# A minibinder on the sheet of 2-C-methyl-D-erythritol 2,4-cyclodiphosphate synthase

The surface covered by the binder is a face of beta sheet, with adjoining loops, on the bacterial enzyme 2-C-methyl-D-erythritol 2,4-cyclodiphosphate synthase. Aliphatic and aromatic side chains lie there among polar ones. An 82-residue minibinder lays its second helix across this face and runs a short strand along its edge, while its first helix and the following loop meet the target's N-terminal segment. All structures and binding effects described here are computed, and none has been measured.

Target sequence: MDRRDYTKIRVGLGYDVHPFEEGRELFLGGIKIPFDKGLKGHSDGDVLIHAIADALLGASALPDIGYFFPVDDKSIEGIPSTIILEKVRDLLKEKGVNIINIDCTIIAEEPKIMPFRDKIIKNLSSILRIPEDCLSVKATTNEKLGFIGKKEGIAVFAVALVSY

Starting binder sequence: GKKKKTVEELEEDVARAAREFERAAQEFMEAADNSPDNDDPEIFRKAKELKASAMELALAYYELMKYKPVSFSISFEYEKKN

Folding the sequences together gives this model.
């Protein structure tokens, strides 16, 4: 229930990229996406959540995701990335940081993401406890260039606007 | 083709997006400084425009880095003084 104050803001950027891995399920924004492979990672490989988490942490002058979830910590191996985002939400609350809105661009040749956009937004809204109209998720291709364009992975940019 | 840009055109896209980000930042700060109300919708609109320009700049850099090594970071912080 924080008072609105649009004169004390930060903007933060998050970027993440994960290669595909056979034998894994594909998760984006905590939603299982039908596909024949998933993304490689220490967690469930949810590149969208990871980019959002880093954007929020960066906008809050907090360490990046690796500080809070070290890759060498076996106790968190394989955790759902939604747990990571819940932790970030709680950290922001502890610092008195309010999420104003988040813009996300998913860069992937396949699978098609837009059929799942509404479910992704609903799930992220529920986890972060912010209105759905504070989240924007878009998708684009890499024009068949490089790692992403060769269908070898997915990249995400996220930009977060917060007040503090 | 028609949709394929040269490296020079991509560099110009980055330069243009950077100028827009700087302009949006200036407009936000002016709106924040000139309004008597910190919850003024105009300040909020400018903050959202600033966020959008940051995304456009990031995407312009991403397109350029496909063809040449670049590194970048984008951030902004502002607090109105009493």
């Amino acid at each position: 229930m924080d008072r609105r104050d649009y004169t004390k803001i930060r903007v933060g950027l998050g970027y993440d990229v994960h290669p595909f891995e056979e034998g894994r399920e594909l998760f984006l924004g905590g939603i299982k996406i039908p596909f024949d492979k998933g993304l490689k990672g220490h967690s469930d490989g949810d590149v969208l959540i990871h980019a959002i988490a880093d954007a929020l942490l960066g906008a809050s002058a907090l360490p990046d995701i690796g500080y809070f979830f070290p890759v060498d910590d076996k106790s968190i191996e394989g955790i759902p990335s939604t747990i990571i985002l819940e932790k970030v939400r709680d950290l922001l609350k502890e610092k008195g940081v309010n999420i104003i809105n988040i813009d996300c661009t998913i860069i992937a040749e396949e699978p098609k993401i837009m059929p799942f956009r509404d479910k992704i937004i609903k799930n992220l809204s529920s986890i972060l406890r912010i209105p759905e109209d504070c989240l924007s998720v878009k998708a684009t291709t890499n024009e068949k260039l490089g790692f992403i364009g060769k269908k070898e992975g997915i990249a995400v940019f996220a930009v977060a606007l917060v007040s503090y | 083709g028609k949709k394929k840009k040269t490296v020079e055109e991509l560099e110009e896209d980055v330069a243009r997006a950077a100028r827009e980000f700087e302009r949006a930042a200036q407009e936000f700060m002016e709106a924040a400084d000139n309004s008597p109300d910190n919850d003024d919708p105009e300040i909020f609109r400018k903050a959202k425009e600033l966020k959008a320009s940051a995304m456009e700049l990031a995407l312009a850099y991403y397109e350029l880095m496909k063809y040449k090594p670049v590194s970048f970071s984008i951030s902004f912080e502002y607090e109105k003084k009493n």

Each round makes one or more replacements in the baseline, the best binder so far, and is judged against it.

## The strand edge and its surroundings

Round 1 makes Y78->D, which is expected to hurt greatly. Binder Y78 pairs with target I9 through a backbone hydrogen bond, and the variant has no reliable predicted placement. Aspartate has the same backbone groups, so that contact alone does not explain the result; its low preference for strands may contribute.

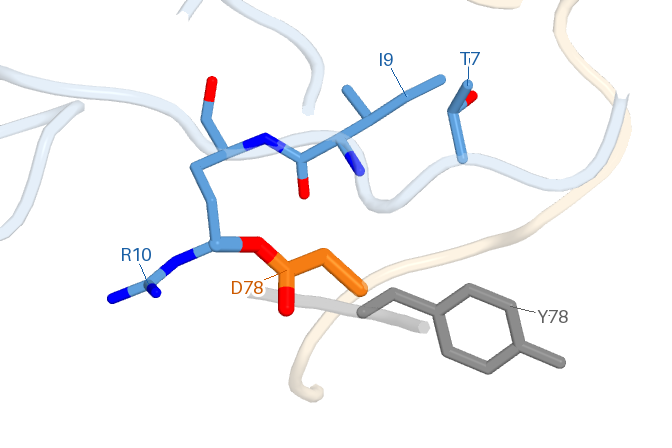
Y78->D near target T7, I9 and R10, with the old side chain gray, the new one orange and target residues blue. Here and below, any dashes link polar atoms that lie close in one sampled model; a bond that most other predictions lack is treated as absent in the text.

Round 2 tries F28->Q, and this too is expected to hurt severely. From the binder's first helix, F28 rests against target I9. With glutamine the complex is no longer modelled confidently, suggesting that a flexible amide is a poor substitute for a ring beside this aliphatic side chain.

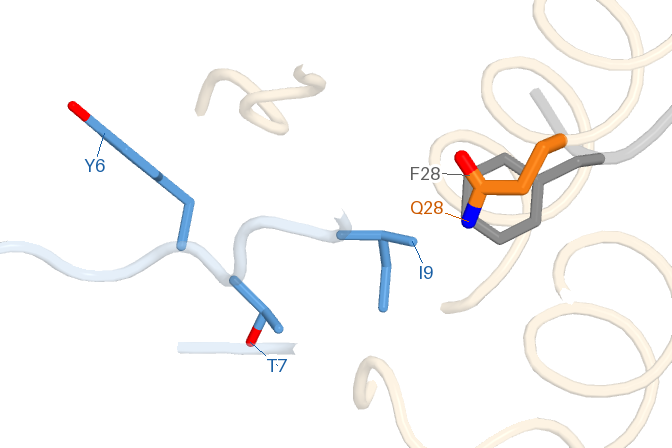
F28->Q beside target Y6, T7 and I9.

In round 3, A32->V/A58->F is expected to hurt badly. Binder A32 lies against target T7, and binder A58, in the second helix, against target F157. The variant cannot be placed with confidence. Larger side chains may crowd these close approaches, though neither replacement is tested alone.

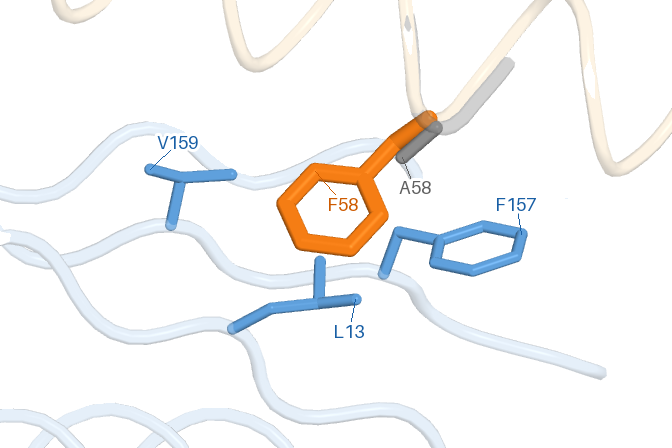
A58->F, laid onto the baseline pose, near target L13, F157 and V159.

Round 4 combines K66->S/S75->V/K80->S, with heavy harm expected. Binder K66 and S75 only graze target L145 and V11, respectively, whereas binder K80, just beyond the strand, touches target T7 and shares a backbone hydrogen bond with it. No dependable arrangement emerges, and the contacts do not reveal why. The starting design remains the baseline.

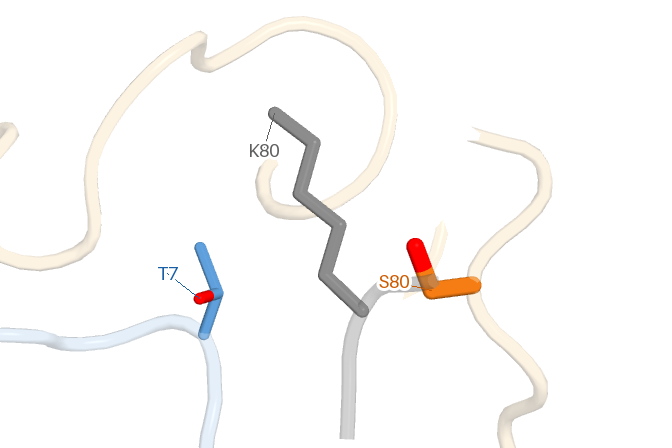
K80->S, superimposed on the baseline pose, beside target T7.

## The sheet face and the N-terminal segment

Round 5 introduces F44->V/K51->Q/Y62->H, which is expected to help and becomes the baseline. All three sit in the binder's second helix. Q51 keeps the lysine's contacts with target N101, V159 and L161, and adds hydrogen bonds to the N101 side chain and the backbone of N101 and V159. Binder H62 stays against target I107 and F157 while gaining a hydrogen bond to N142.

The smaller binder V44 retains target Y6 but loses I100. Binder A32 and N38 also leave target T7, and N38 loses its backbone bond to target Y6. The new hydrogen bonds plausibly outweigh these losses, but no single replacement can take the credit.

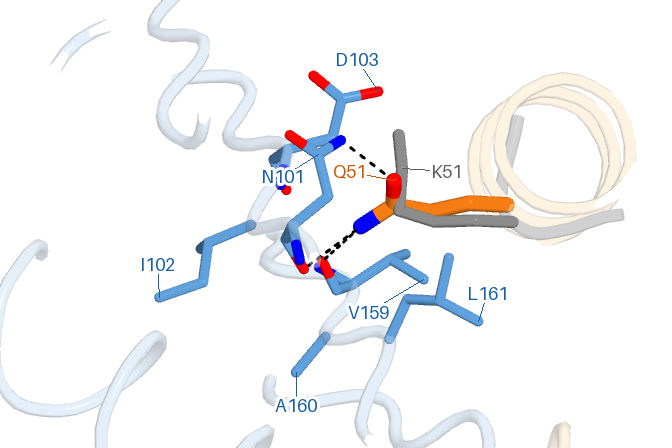
K51->Q among target N101, D103, V159 and L161.

F76->G, in round 6, is expected to hurt greatly. In the binder's strand, F76 covers target I9 and V11 and pairs with the V11 backbone. Glycine removes the ring and loosens the chain, either of which could explain why the binder's position becomes uncertain.

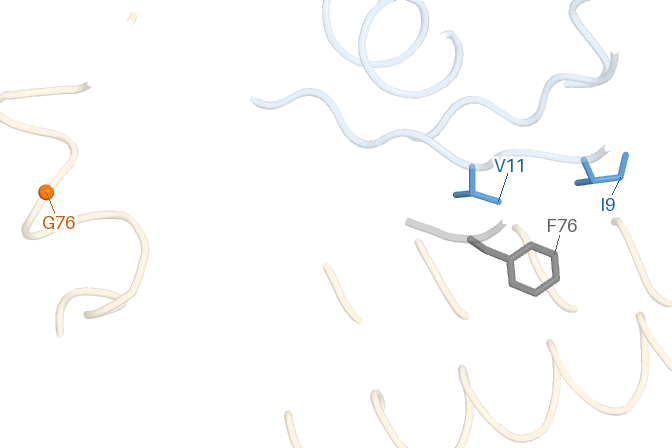
F76->G, laid onto the baseline pose, with target I9 and V11.

Round 7 makes F28->R, and the expected harm is large. In this baseline, binder F28 touches both target Y6 and I9; with arginine, no convincing complex is predicted. Arginine supplies bulk, but its charge and flexibility probably suit this largely nonpolar spot poorly.

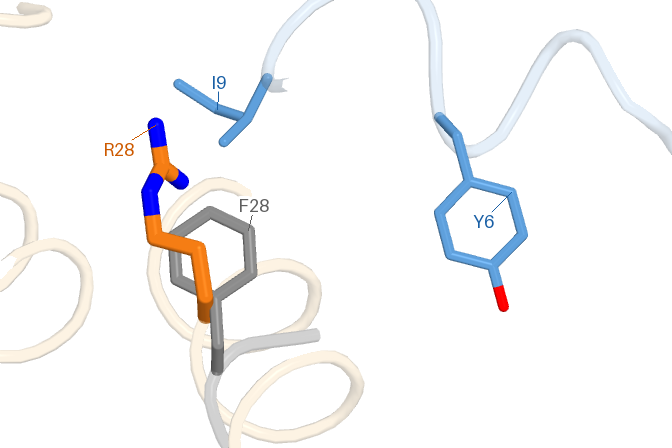
F28->R next to target Y6 and I9.

Round 8 brings F28->S/Q51->I/F76->M, a set expected to hurt severely. It removes the binder's rings around target I9, along with the amide that bonds to target N101 and V159. The variant has no trustworthy placement, and any of these losses could contribute.

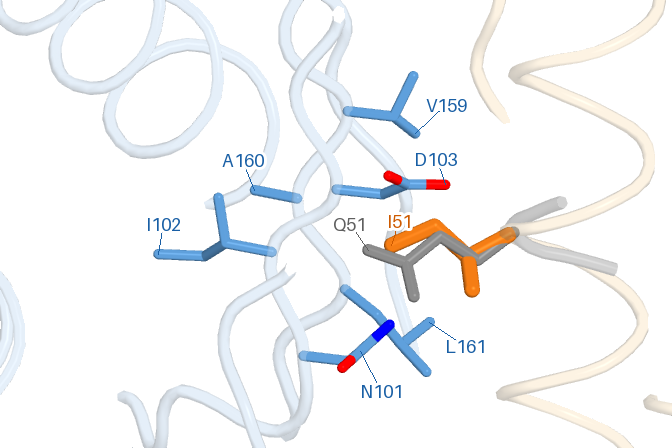
Q51->I facing target N101, V159 and L161.

In round 9, V44->Y is expected to help greatly, and it is carried forward. Binder Y44 keeps target Y6 and reaches I100, as the original phenylalanine does. Binder A32 and N38 return to target T7, and N38 regains its backbone bond to target Y6. A ring spanning target Y6 and I100 appears to steady the N-terminal loop against the binder.

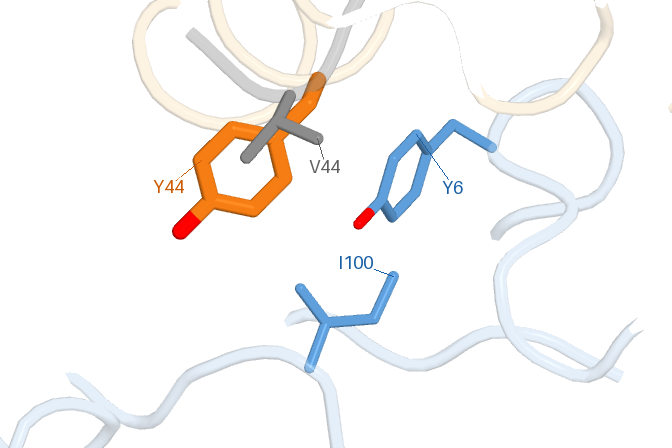
V44->Y with target Y6 and I100.

## The second helix across the sheet

Round 10 tests F28->M/M55->V/I74->N, which is expected to hurt badly. Binder F28 and I74 contact target I9 and L13, respectively, while binder M55 spreads across target D103 to T105 and F157 to V159. The variant's docking is unresolved. Losing a ring, shortening the methionine and making a loop contact polar may each weaken the fit.

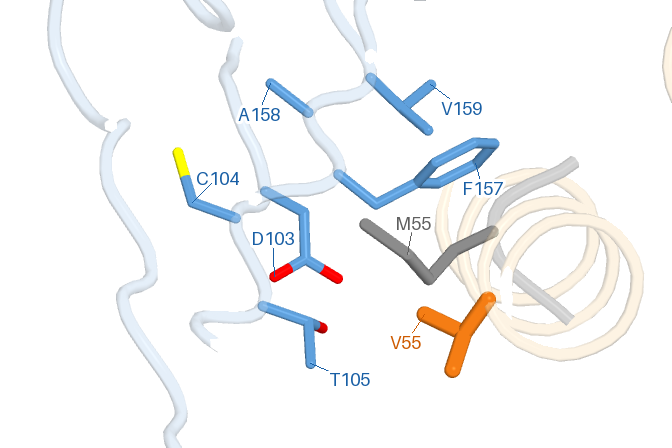
M55->V over target D103 to T105 and F157 to V159.

Large harm is also expected from round 11, M55->L/H62->L/I74->L. Binder L55 retains only target D103 and V159. Binder L62 still meets target I107 and F157 but cannot bond to N142, and binder L74 merely brushes target L13 and its neighbours. Binder A54 and F72 lose target V159 and F157, respectively, although binder K66 gains target N142. Hydrophobic character alone seems insufficient where reach and shape differ.

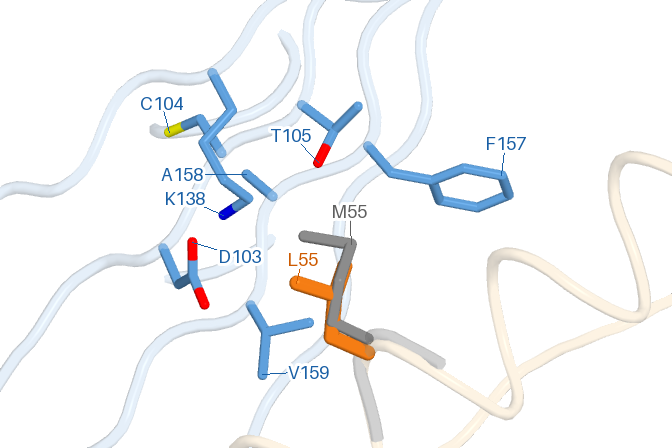
M55->L near target D103, T105, F157 and V159.

Round 12 isolates Q51->I, which is expected to hurt greatly. Isoleucine still lies against target N101, V159 and L161 and adds A160, but the glutamine's hydrogen bonds vanish. The binder's A32 and N38 contacts restored in round 9 go too, and gains along the strand, including a salt bridge from binder E77 to target K8, do not compensate. The likely lesson is that target backbone groups here need a polar partner, despite the nonpolar side chains around them.

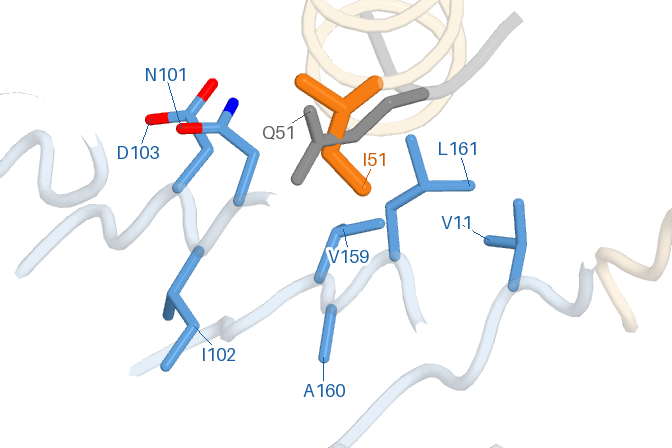
Q51->I amid target N101, V159, A160 and L161.

With N38->E/L50->R/H62->F, round 13 is expected to hurt severely. In the baseline, binder N38 adjoins target D5 to T7, binder L50 touches target V11, and binder H62 bonds to target N142. The variant cannot be positioned reliably. Possible causes include an acid beside an acid, a charge against valine and a ring unable to make the histidine's bond.

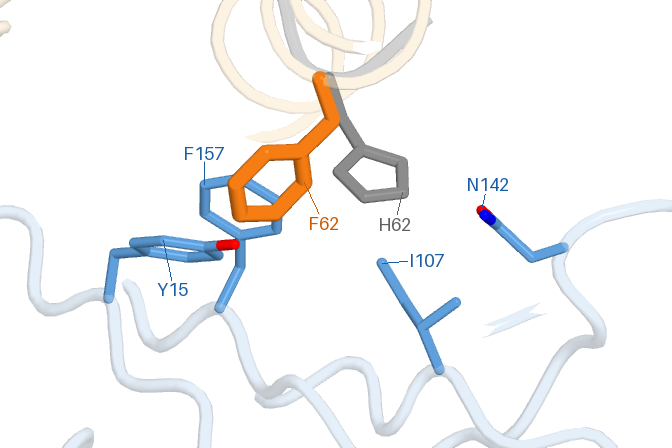
H62->F, overlaid on the baseline pose, with target Y15, I107, N142 and F157.

Round 14, Y44->W/Q51->T/H62->A, is expected to hurt. Binder W44 keeps target I100 but trades Y6 for R4, N101, D133 and C134, and binder N38 loses its backbone bond to target Y6. Binder T51 bonds to the target N101 side chain without the backbone bonds, perhaps because it is too short. Binder A62 retains only target F157. Their separate costs are unknown.

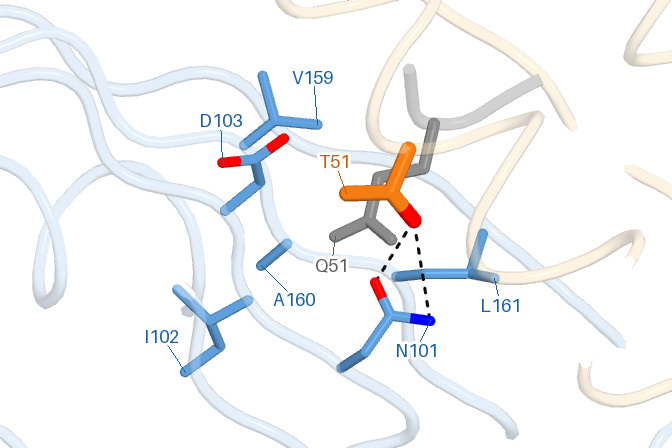
Q51->T beside target N101, D103 and V159.

## The loop and the contacts flanking it

Round 15 applies D39->N/Q51->A/Y61->L, and the combination is expected to hurt. Binder position 39 shifts from target R4 to Y6, while position 61 has no consistent target contact before or after. Binder A51 scarcely reaches target V159 and L161, and binder K48 and L50 lose target N101 and V11, respectively. The missing glutamine bonds are a plausible cause, consistent with round 12.

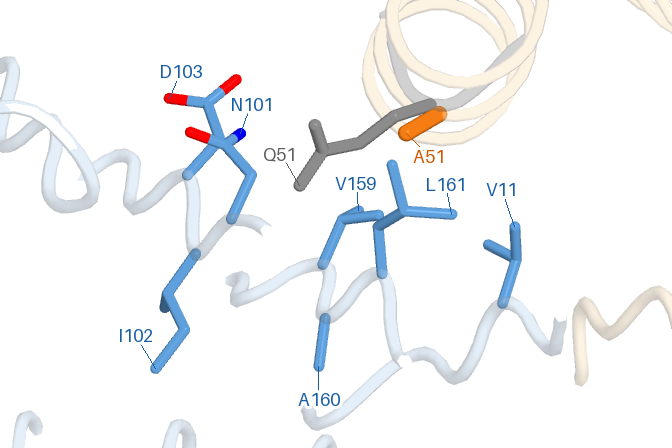
Q51->A near target V11, N101, V159 and L161.

In round 16, N38->D/K48->R/H62->I is expected to hurt greatly. Binder D38 preserves the asparagine's contacts but puts a negative charge close to target D5. Binder R48 meets target N101 as lysine does. Binder I62 keeps target F157 and gains Y15, but loses I107 and the N142 bond. Repulsion and the loss of histidine may both matter.

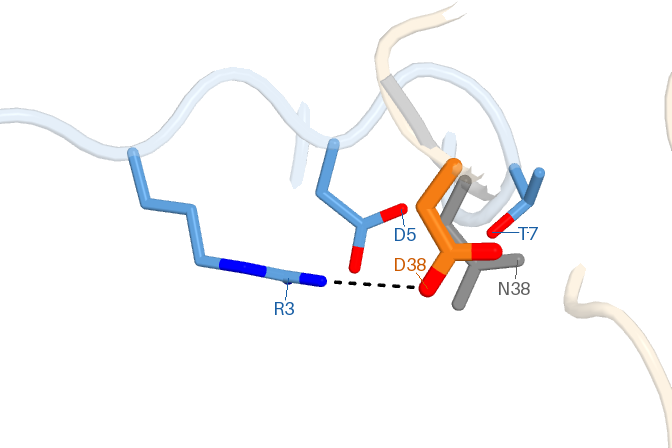
N38->D with target R3, D5 and T7.

Round 17 makes Y44->D/F76->L/E79->D, with severe harm expected. It removes the binder's rings against target Y6 and I100 and against target I9 and V11, and shortens the acid that forms a salt bridge with target K8. The prediction settles on no clear complex, perhaps because so much nonpolar contact is withdrawn.

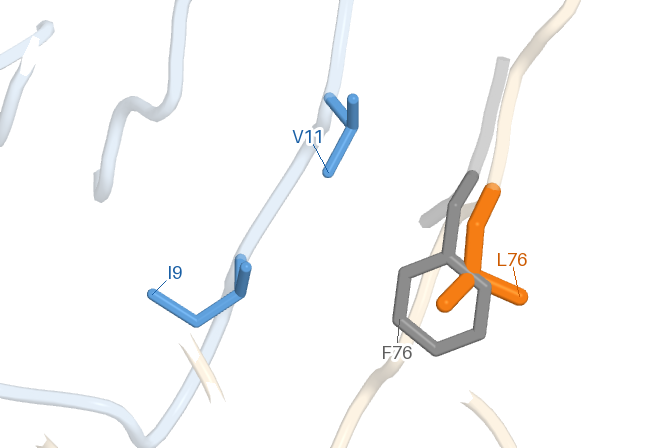
F76->L alongside target I9 and V11.

Round 18 pairs F28->Y/I43->T, which is expected to help and becomes the baseline. Binder Y28 keeps a ring against target I9 and adds a hydrogen bond to the target Y6 backbone. Binder T43 contacts target Y6 and T7, as isoleucine does. Binder N38, D39 and L50 lose contact with target T7, R4 and V11, respectively. The tyrosine hydroxyl is an attractive explanation, but the two replacements are not separated.

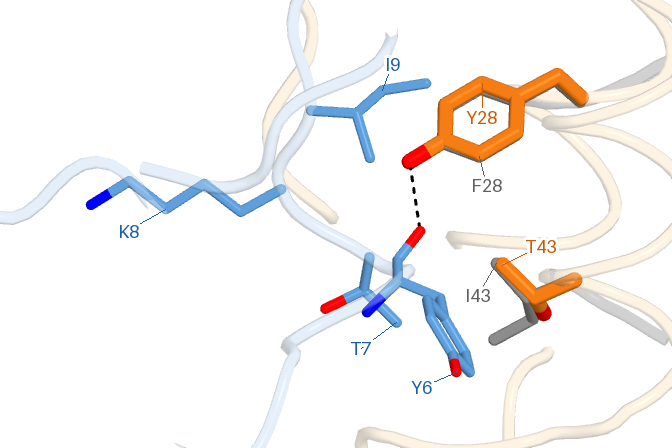
F28->Y/I43->T beside target Y6, T7, K8 and I9.

## The interface as a whole

The best design is that of round 18, predicted to be far better than the start. It carries F28->Y/I43->T/F44->Y/K51->Q/Y62->H.

Final binder sequence: GKKKKTVEELEEDVARAAREFERAAQEYMEAADNSPDNDDPETYRKAKELQASAMELALAYHELMKYKPVSFSISFEYEKKN

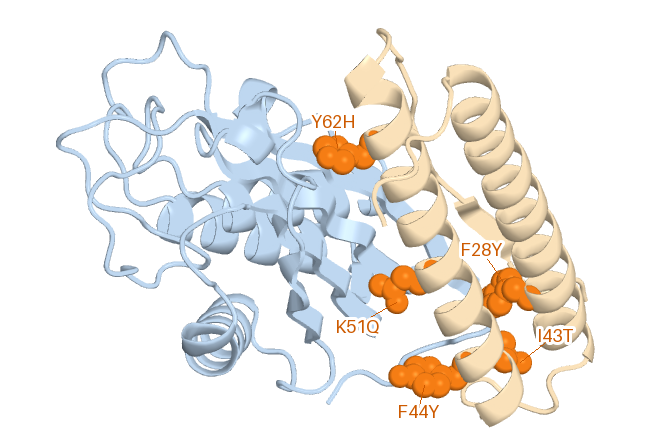
The whole final complex, with the target pale blue, the binder pale orange and side chains that differ from the start as orange spheres.

Around the target's N-terminal segment, the predictions favor aromatic rings on the binder: phenylalanine or tyrosine at 28 against target I9, tyrosine at 44 spanning target Y6 and I100, and phenylalanine at 76 over target I9 and V11. They also favor keeping the strand in which binder F76 and Y78 pair with the target backbone.

Across the sheet, they favor a mixture of close packing and well-placed polar groups. Binder Q51 has the clearest support, with an amide that reaches the backbone of target N101 and V159. Evidence from combined replacements, and therefore less certain, points to a long, flexible methionine at binder position 55, a histidine at 62 that both packs and bonds to target N142, small side chains at 32 and 58, and a neutral residue at 38 beside target D5.

The predictions disfavor giving up the rings at binder positions 28 and 76, putting glycine at 76 or aspartate at 78, and shortening Q51 or making it nonpolar. On this surface, a replacement that keeps its packing but gives up hydrogen bonds can still be expected to hurt greatly.